Interviewer: One glutamate, on a loop of this ArsR family transcriptional regulator from Bacillales, meets both chains of our antibody Fv.

The target sequence is: METSNTAQLELIVREQLRGCSPIFLALADPIRQDIIMMLTKHETLNVAQITERSPMSRSAISHHLKILRQAGLITSNKIGTEIYYELDIEDSVAQLQAFLATTEQILTLKTP

The starting heavy chain (HC) and light chain (LC), each numbered sequentially, are: VH: EVQLVESGGGLVQPGGSLRLSCAASGFSITLRSIHWVRQAPGKGLEWVASIRPLGGSTYYADSVKGRFTISADTSKNTAYLQMNSLRAEDTAVYYCARRELPNVLAYWGQGTLVTVSS VL: DIQMTQSPSSLSASVGDRVTITCRASQSISYFLAWYQQKPGKAPKLLIYSANKLQSGVPSRFSGSRSGTDFTLTISSLQPEDFATYYCQQNYDYPLTFGQGTKVEIK

Here is the predicted structure of the unmutated complex.
């Protein structure tokens, strides 16, 4: 049984927001935003293919891919001798949705 | 459990239209590519179309471009194949399938038969 | 478009035989190749992905290999349940394309 107490919801939303922090930090960078959009369009790409579509060096792209993967926004799979990347955002979307849902509950309780 | 259920097949005259549905359960189609693959009686498999609802990307085989439209209604967790200007050669069992990493069709529905005949 | 040329179109074999089916891609597709098994009246079943990786739940007598643009499905010791039609499919680029199929029949 969950309490309807606004203070309880505010504690929950604080923890939810902190859980979303890696997602926000990973998506704040324009280069990483561009990588996400590439993977939305092309479904799967390796480092060379992403680098080819970017003004950044291969090593810079690899660094950005690591940040995105550690944030849970992309996954990698070895195919033959190369590593390919794809969007893997279901858990991240669920975390963001839960945070927004709790925020909306708090707003509903605070408005007439 | 992942399930895909096709519906909407039937008999239609040449030049007619039909809309197939692919109802998904056990996952959200928003984040997955859904594909249509068809098989004419006694023939092999032919990829027809795909959609990735996130980003809105759609792809079509040359044999159906301009006549077929793939779409998705994420609120109903259902993909659709609108088939217009149907021809006898479109007669087939139509399967929907879900893409898995790395871009393979691992989950398939049971298929729905479309017959285009006078 | 990438054409997949599958051979043979059919073969007859006995239980216990080693069976080899080949697919040739019209251009490089790296390891983006899958093998499917289909029995009459049923949807295709994924056997091999990424050219040589066995799908979960598929018996180890099935294997896949690649040499350049030539891909091979091998069944090391044919079983009664393996009589079916087999398809290769490239998943490298759109349009996705299948081989024409290989029907494996009991001798």
């Amino acid at each position: 049984m969950e309490t309807s107490n606004t203070a309880q919801l505010e504690l929950i939303v604080r923890e939810q927001l902190r859980g979303c922090s890696p997602i926000f930090l990973a998506l704040a960078d324009p280069i990483r935003q561009d990588i996400i959009m590439m993977l939305t369009k092309h479904e799967t790409l390796n480092v060379a293919q992403i680098t080819e579509r970017s003004p950044m060096s291969r090593s810079a792209i690899s660094h950005h891919l690591k940040i995105l993967r550690q944030a849970g926004l992309i996954t990698s799979n070895k195919i033959g001798t190369e590593i390919y990347y794809e969007l893997d955002i279901e858990d991240s979307v669920a975390q963001l949705q839960a945070f927004l849902a709790t925020t909306e509950q708090i707003l509903t309780l605070k408005t007439p | 459990e992942v399930q895909l259920v096709e519906s909407g097949g039937g008999l239609v005259q040449p030049g007619g239209s039909l809309r197939l549905s692919c109802a998904a359960s056990g996952f959200s189609i928003t984040l997955r590519s859904i594909h249509w693959v068809r098989q004419a009686p006694g023939k092999g498999l032919e990829w027809v179309a795909s959609i990735r609802p996130l980003g809105g990307s759609t792809y079509y085989a040359d044999s159906v471009k301009g006549r077929f439209t793939i779409s998705a209604d994420t609120s109903k967790n259902t993909a659709y194949l609108q088939m217009n200007s149907l021809r006898a050669e479109d007669t087939a069992v139509y399967y929907c399938a879900r893409r898995e990493l790395p871009n393979v069709l691992a989950y398939w529905g049971q298929g729905t038969l479309v017959t285009v005949s006078s | 478009d990438i054409q997949m040329t599958q051979s043979p179109s059919s073969l007859s074999a006995s239980v216990g035989d080693r069976v080899t089916i080949t697919c040739r891609a019209s251009q490089s597709i790296s390891y983006f190749l899958a093998w499917y098994q289909q029995k009459p009246g049923k949807a295709p079943k994924l056997l091999i992905y990424s050219a040589n990786k066995l799908q979960s739940g598929v018996p180890s007598r099935f294997s896949g290999s690649r040499s350049g643009t030539d891909f091979t499905l091998t069944i090391s010791s044919l079983q009664p349940e393996d009589f079916a039609t087999y398809y290769c499919q490239q998943n490298y680029d759109y349009p996705l394309t299948f081989g024409q199929g290989t029907k494996v029949e009991i001798k």

What surrounds that glutamate?

Designer: That is the target's Glu43, hydrogen bonded to HC Ser33 and LC Tyr94. The target's Glu86, on a strand, forms a salt bridge with HC Arg99, and its helical Glu90 forms one with HC Arg32. Its Ile79 and Ile89 offer hydrophobic surface. All structures and changes in binding here come from prediction, not measurement.

Interviewer: Each step builds on the best design so far, the parent. What does HC Leu54 to Trp do?

Designer: It scores level with the parent, which stays. In CDR-H2, leucine only grazes the target's Thr40, Leu87 and Ile89, while the larger indole rests against Ile36, Thr40 and Ile89. Contacts shift elsewhere, and HC Ser33 loses its bond to Glu43, so gains and losses may cancel.

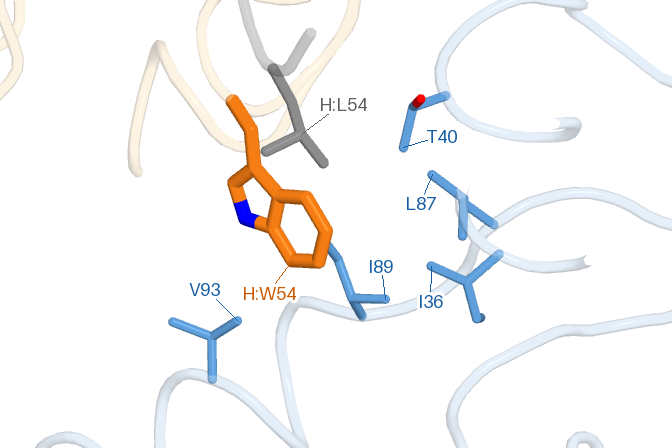
HC Leu54 to Trp near the target's Ile36, Thr40 and Ile89, with the old side chain gray, the new one orange and target residues blue. Here and below, any dashes link polar atoms that lie close in one sampled model; the text counts only contacts that most of the models share.

Interviewer: What about HC Arg52 to Pro with HC Leu101 to Asn?

Designer: The pair is expected to enhance affinity and becomes the parent. In CDR-H2, arginine lies against the target's Glu43, whereas proline meets Thr40. In CDR-H3, asparagine keeps leucine's contact with Glu86. HC Arg99 and LC Phe32 gain contacts with the target's Thr44, and HC Leu31 reaches Val93. Proline may stiffen its loop, and an amide may suit an acidic neighbor, but I cannot divide the credit.

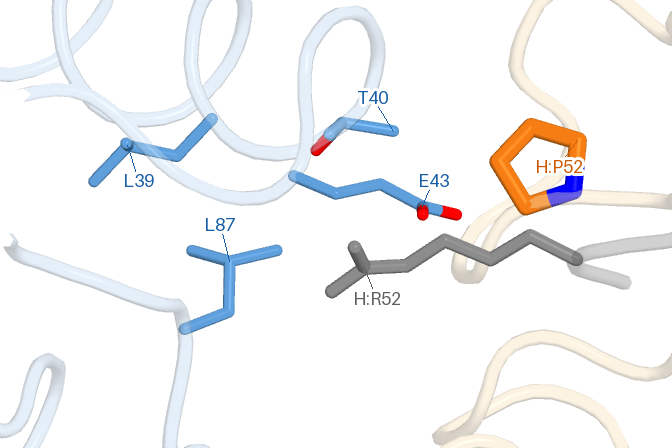
HC Arg52 to Pro, with the target's Thr40 and Glu43.

Interviewer: And HC Ser28 to Leu together with HC Pro102 to Leu?

Designer: Predicted affinity hardly moves, so neither is kept. Leu28 in CDR-H1 only skims the target's helix around Glu90, much as serine does. Leu102 in CDR-H3 retains contact with Asn77 and Ile79 and adds a backbone hydrogen bond to Glu86. However, HC Tyr59 loses its bond to the target's Lys41 backbone, and LC Phe32 leaves Thr44.

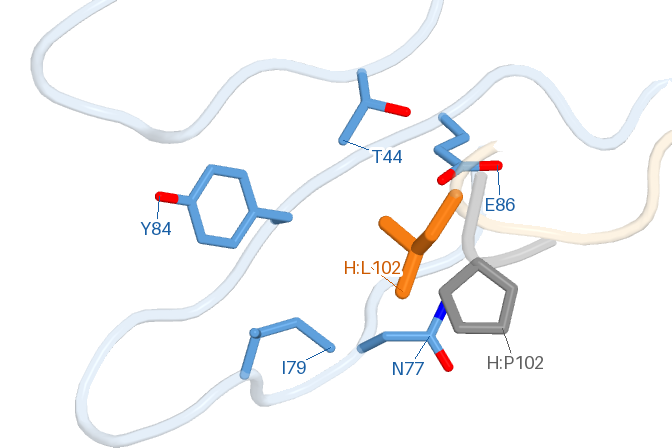
HC Pro102 to Leu among the target's Asn77, Ile79 and Glu86.

Interviewer: How does LC Phe32 to Asp fare?

Designer: It scores below the parent and is dropped. This CDR-L1 ring covers the target's Thr44, Ile79 and Tyr84, and with aspartate the complex cannot be placed reliably. A short, charged side chain is presumably a poor partner for that largely nonpolar patch.

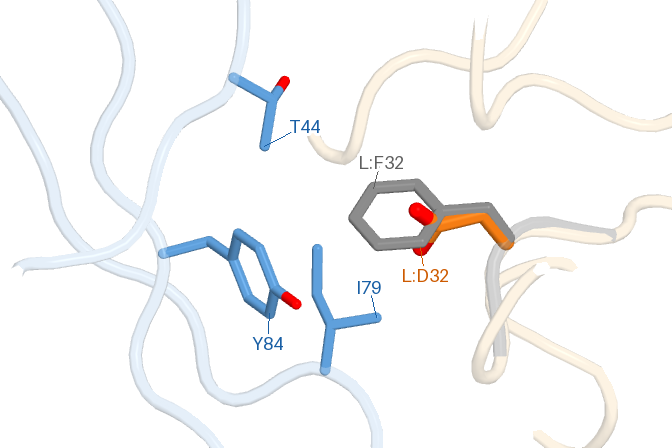
LC Phe32 to Asp, overlaid on the parent's pose beside the target's Thr44, Ile79 and Tyr84.

Interviewer: What comes of HC Asn103 to Gly plus LC Ser30 to Tyr?

Designer: This step scores above the parent and replaces it. Glycine preserves the CDR-H3 backbone bond to the target's Glu86. In CDR-L1, serine merely brushes Tyr84, while tyrosine lies against Ile79 and Gly80 and hydrogen bonds to Thr81, including its backbone. HC Ser28 also gains a backbone bond to Glu90. A ring with a polar tip plausibly suits this target loop, though neither mutation is seen alone.

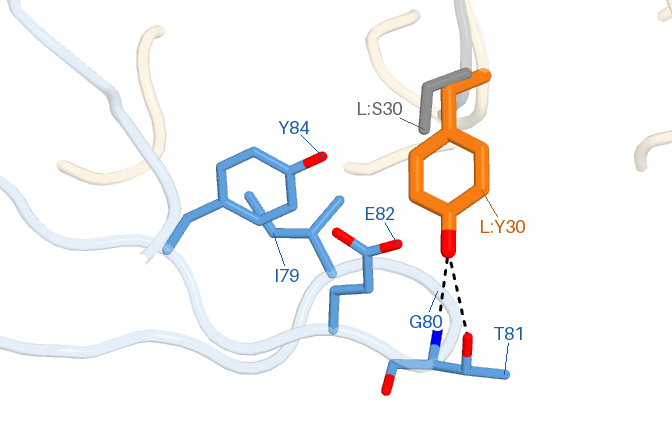
LC Ser30 to Tyr beside the target's Ile79, Gly80 and Thr81.

Interviewer: Take HC Ser57 to Leu with LC Tyr94 to Phe.

Designer: Together they are expected to reduce affinity sharply, and the parent stands. No dependable pose emerges. In the parent, Ser57 in CDR-H2 sits at the fringe of the target's Lys41, and Tyr94 in CDR-L3 hydrogen bonds to Glu43. Phenylalanine lacks the hydroxyl for that bond, a likely cost, but leucine could also crowd its surroundings.

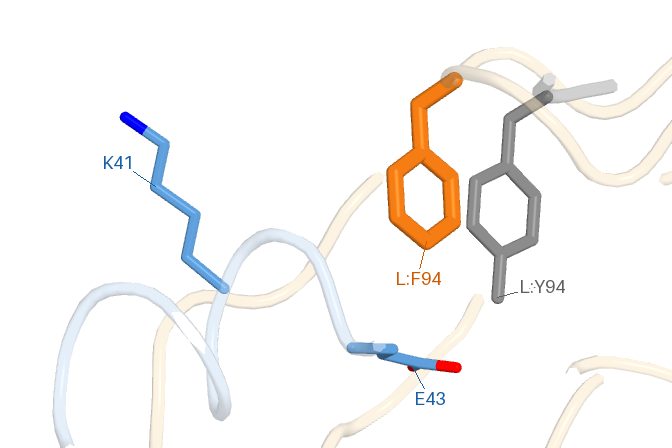
LC Tyr94 to Phe, with the target's Lys41 and Glu43.

Interviewer: What happens with HC Arg99 to Tyr?

Designer: It falls far below the parent in score and is discarded. This CDR-H3 arginine forms salt bridges with the target's Glu43 and Glu86 and a hydrogen bond with Thr44. The variant has no trustworthy pose, probably because a neutral ring cannot balance two carboxylates.

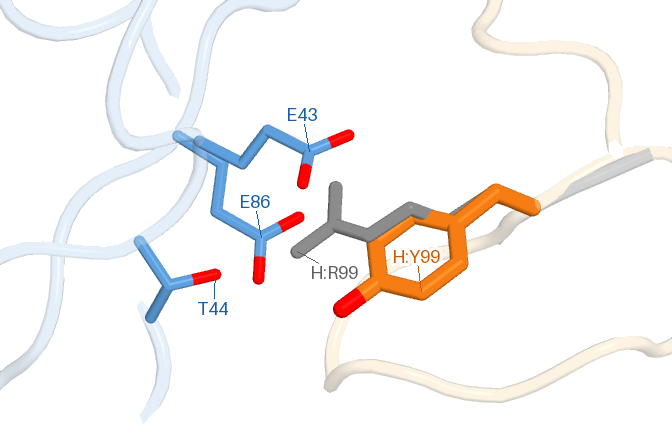
HC Arg99 to Tyr, superimposed on the parent's pose with the target's Glu43, Thr44 and Glu86.

Interviewer: And HC Leu31 to Phe alongside HC Gly103 to Ala?

Designer: No real change in affinity is expected, and the parent remains. In CDR-H1, phenylalanine covers the same target residues as leucine: Ile89, Glu90 and Val93. Alanine loses glycine's backbone bond to Glu86, and the bonds from HC Ser28 and HC Tyr59 go too. The contacts do not explain why those losses cost so little.

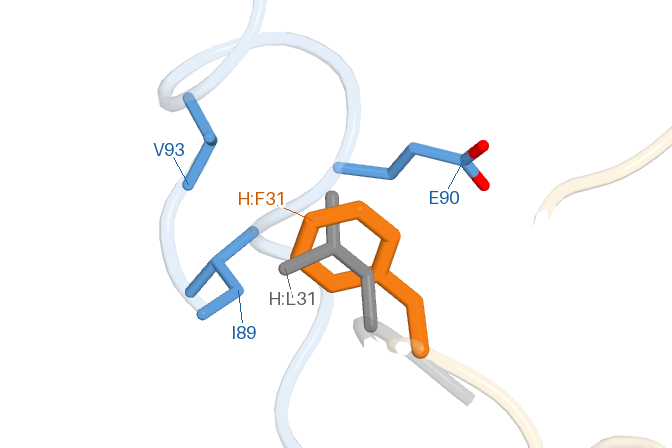
HC Leu31 to Phe against the target's Ile89, Glu90 and Val93.

Interviewer: How about HC Leu54 to Val?

Designer: A large drop in affinity is predicted, so leucine stays. It rests on the target's Ile89, while the valine variant cannot be positioned with confidence. Since tryptophan is tolerated in an earlier parent, I suspect valine is too short, or that its branching near the backbone disturbs the loop.

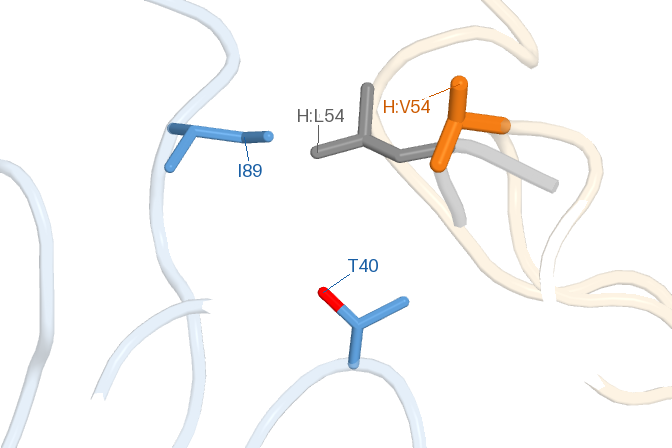
HC Leu54 to Val, placed on the parent's pose near the target's Thr40 and Ile89.

Interviewer: What does HC Pro102 to Leu do by itself?

Designer: It scores above the parent and is carried forward. Leucine again keeps the target's Asn77 and Ile79 and adds the backbone bond to Glu86, plausibly through the amide hydrogen that proline lacks. LC Tyr30 and Tyr31 gain contacts with Ile79 as LC Phe32 leaves it, and a bond each to Thr81 and Glu90 disappears. The earlier tie involves both HC Leu28 and a different parent, so either could account for the difference.

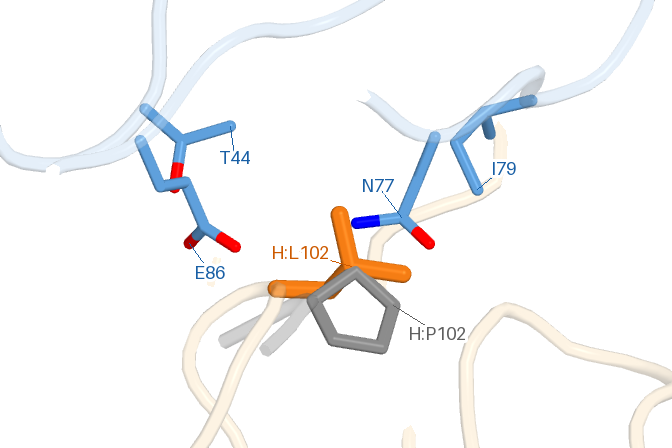
HC Pro102 to Leu, with the target's Asn77, Ile79 and Glu86.

Interviewer: And HC Arg99 to Glu?

Designer: That mutation is expected to reduce affinity greatly and is rejected. The model finds no convincing pose. Where arginine bridges the target's Glu43 and Glu86, glutamate would bring a third negative charge. Taken with the tyrosine result, this suggests the position needs a positive charge.

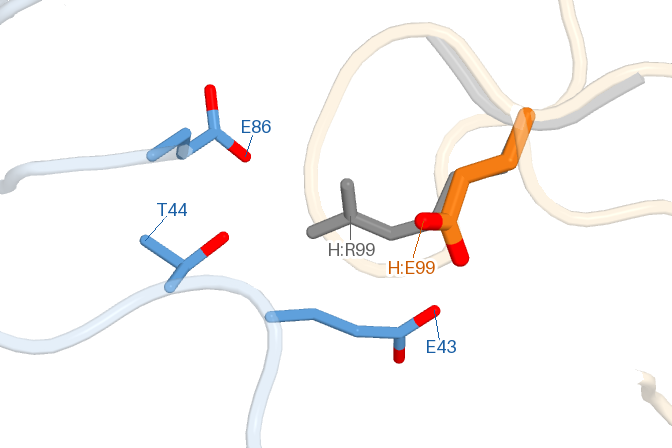
HC Arg99 to Glu, overlaid on the parent's pose near the target's Glu43, Thr44 and Glu86.

Interviewer: What of HC Arg32 to Lys with HC Ser33 to Gly?

Designer: The pair scores far below the parent, which is retained. These CDR-H1 residues supply a salt bridge to the target's Glu90 and a hydrogen bond to Glu43, and the variant's placement is uncertain. Lysine keeps the charge but offers fewer ways to hydrogen bond, while glycine removes the hydroxyl and may loosen the loop. Either could be responsible.

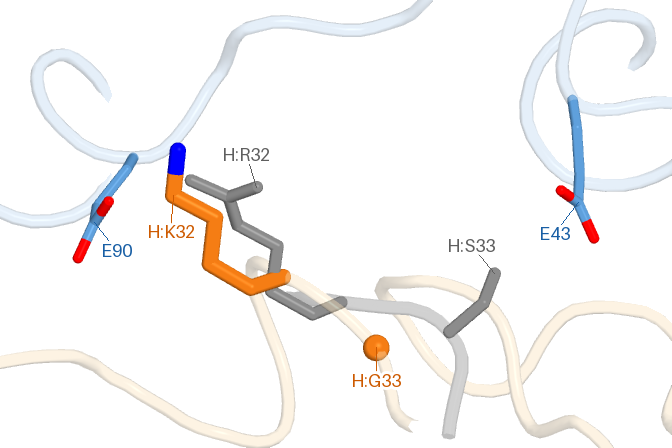
HC Arg32 to Lys and HC Ser33 to Gly, with the target's Glu43 and Glu90.

Interviewer: Where does HC Leu54 to Gln land?

Designer: Far below the parent's score, so it is set aside. Leucine contacts the target's Thr40 and Ile89, but glutamine only grazes Thr40. HC Tyr59, LC Tyr30 and LC Phe32 each lose a contact too. Given valine and tryptophan, I infer that this position needs both reach and hydrophobic character.

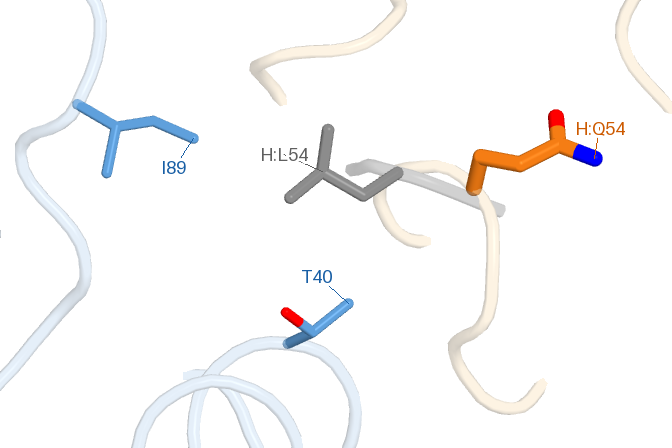
HC Leu54 to Gln near the target's Thr40 and Ile89.

Interviewer: What about HC Gly55 to Ser?

Designer: Serine is expected to enhance affinity, making this the new parent. Neither residue touches the target consistently, but CDR-H2 neighbors gain contacts: HC Pro52 with Glu43, HC Pro53 with Leu87 and HC Ser57 with Lys41. LC Phe32 loses Thr44. The effect looks indirect, perhaps because serine restricts the loop's flexibility.

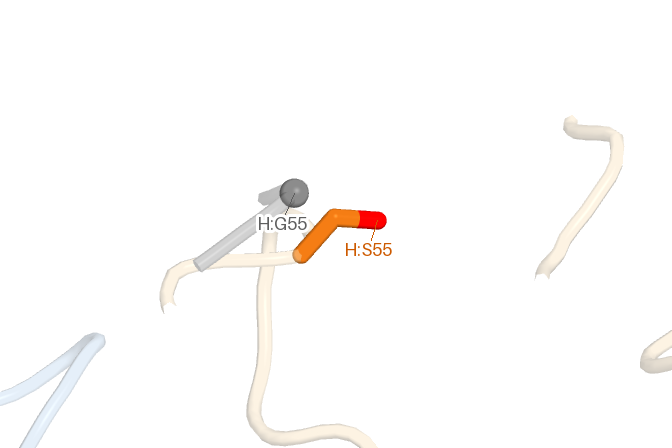
HC Gly55 to Ser, with no target residue near enough to be drawn.

Interviewer: And HC Gly56 to Trp with LC Ser50 to Met?

Designer: This step scores below the parent and is not kept. Glycine in CDR-H2 skirts the target's Thr40 and Lys41, whereas tryptophan finds no steady partner. Methionine in CDR-L2 meets Ile79 more fully than serine does. HC Ser55 gains Thr40 and LC Phe32 regains Thr44, but HC Arg32 loses its salt bridge to Glu90, and contacts with Val93 and Leu87 vanish. Those losses may outweigh the gains, though I cannot assign them to one mutation.

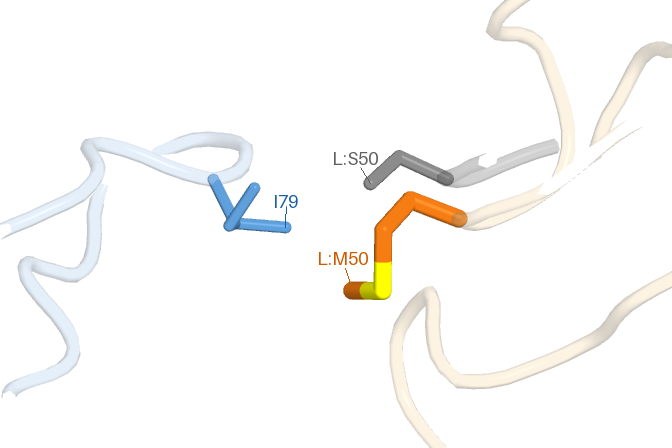
LC Ser50 to Met beside the target's Ile79.

Interviewer: Which design comes out best overall?

Designer: The one carrying HC Pro52, Ser55, Asn101, Leu102 and Gly103, plus LC Tyr30. It scores far above the start, with moderate confidence in its modelled interface.

Its sequences are: VH: EVQLVESGGGLVQPGGSLRLSCAASGFSITLRSIHWVRQAPGKGLEWVASIPPLSGSTYYADSVKGRFTISADTSKNTAYLQMNSLRAEDTAVYYCARRENLGVLAYWGQGTLVTVSS VL: DIQMTQSPSSLSASVGDRVTITCRASQSIYYFLAWYQQKPGKAPKLLIYSANKLQSGVPSRFSGSRSGTDFTLTISSLQPEDFATYYCQQNYDYPLTFGQGTKVEIK

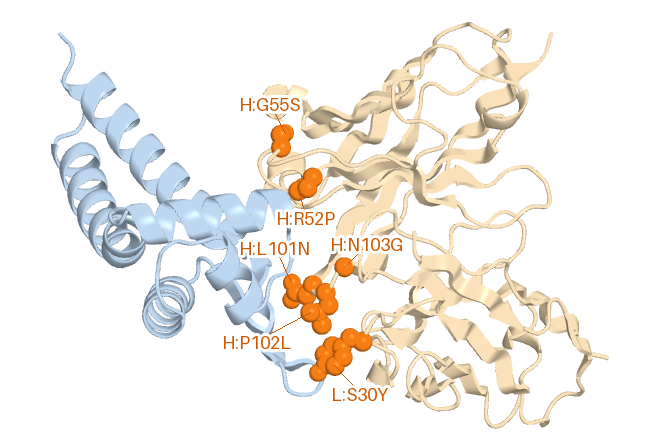
The whole final complex, with the target pale blue, the binder pale orange and side chains that differ from the start as orange spheres.

Interviewer: So what does this target want from a binder?

Designer: The predictions favor arginine at HC 99, between the target's Glu43 and Glu86, and leucine at HC 102, whose backbone can bond to Glu86. They favor keeping HC Arg32 facing Glu90 and the hydroxyls of HC Ser33 and LC Tyr94 facing Glu43, although that evidence comes from paired mutations. Around the target's Ile89, they favor sizeable hydrophobic side chains at HC 31 and 54, with serine at HC 55 apparently supporting the loop. Around Ile79 and Tyr84, they favor aromatic rings at LC 30 and 32. They argue against losing the positive charge at HC 99, putting an acid at LC 32, or making HC 54 shorter or polar.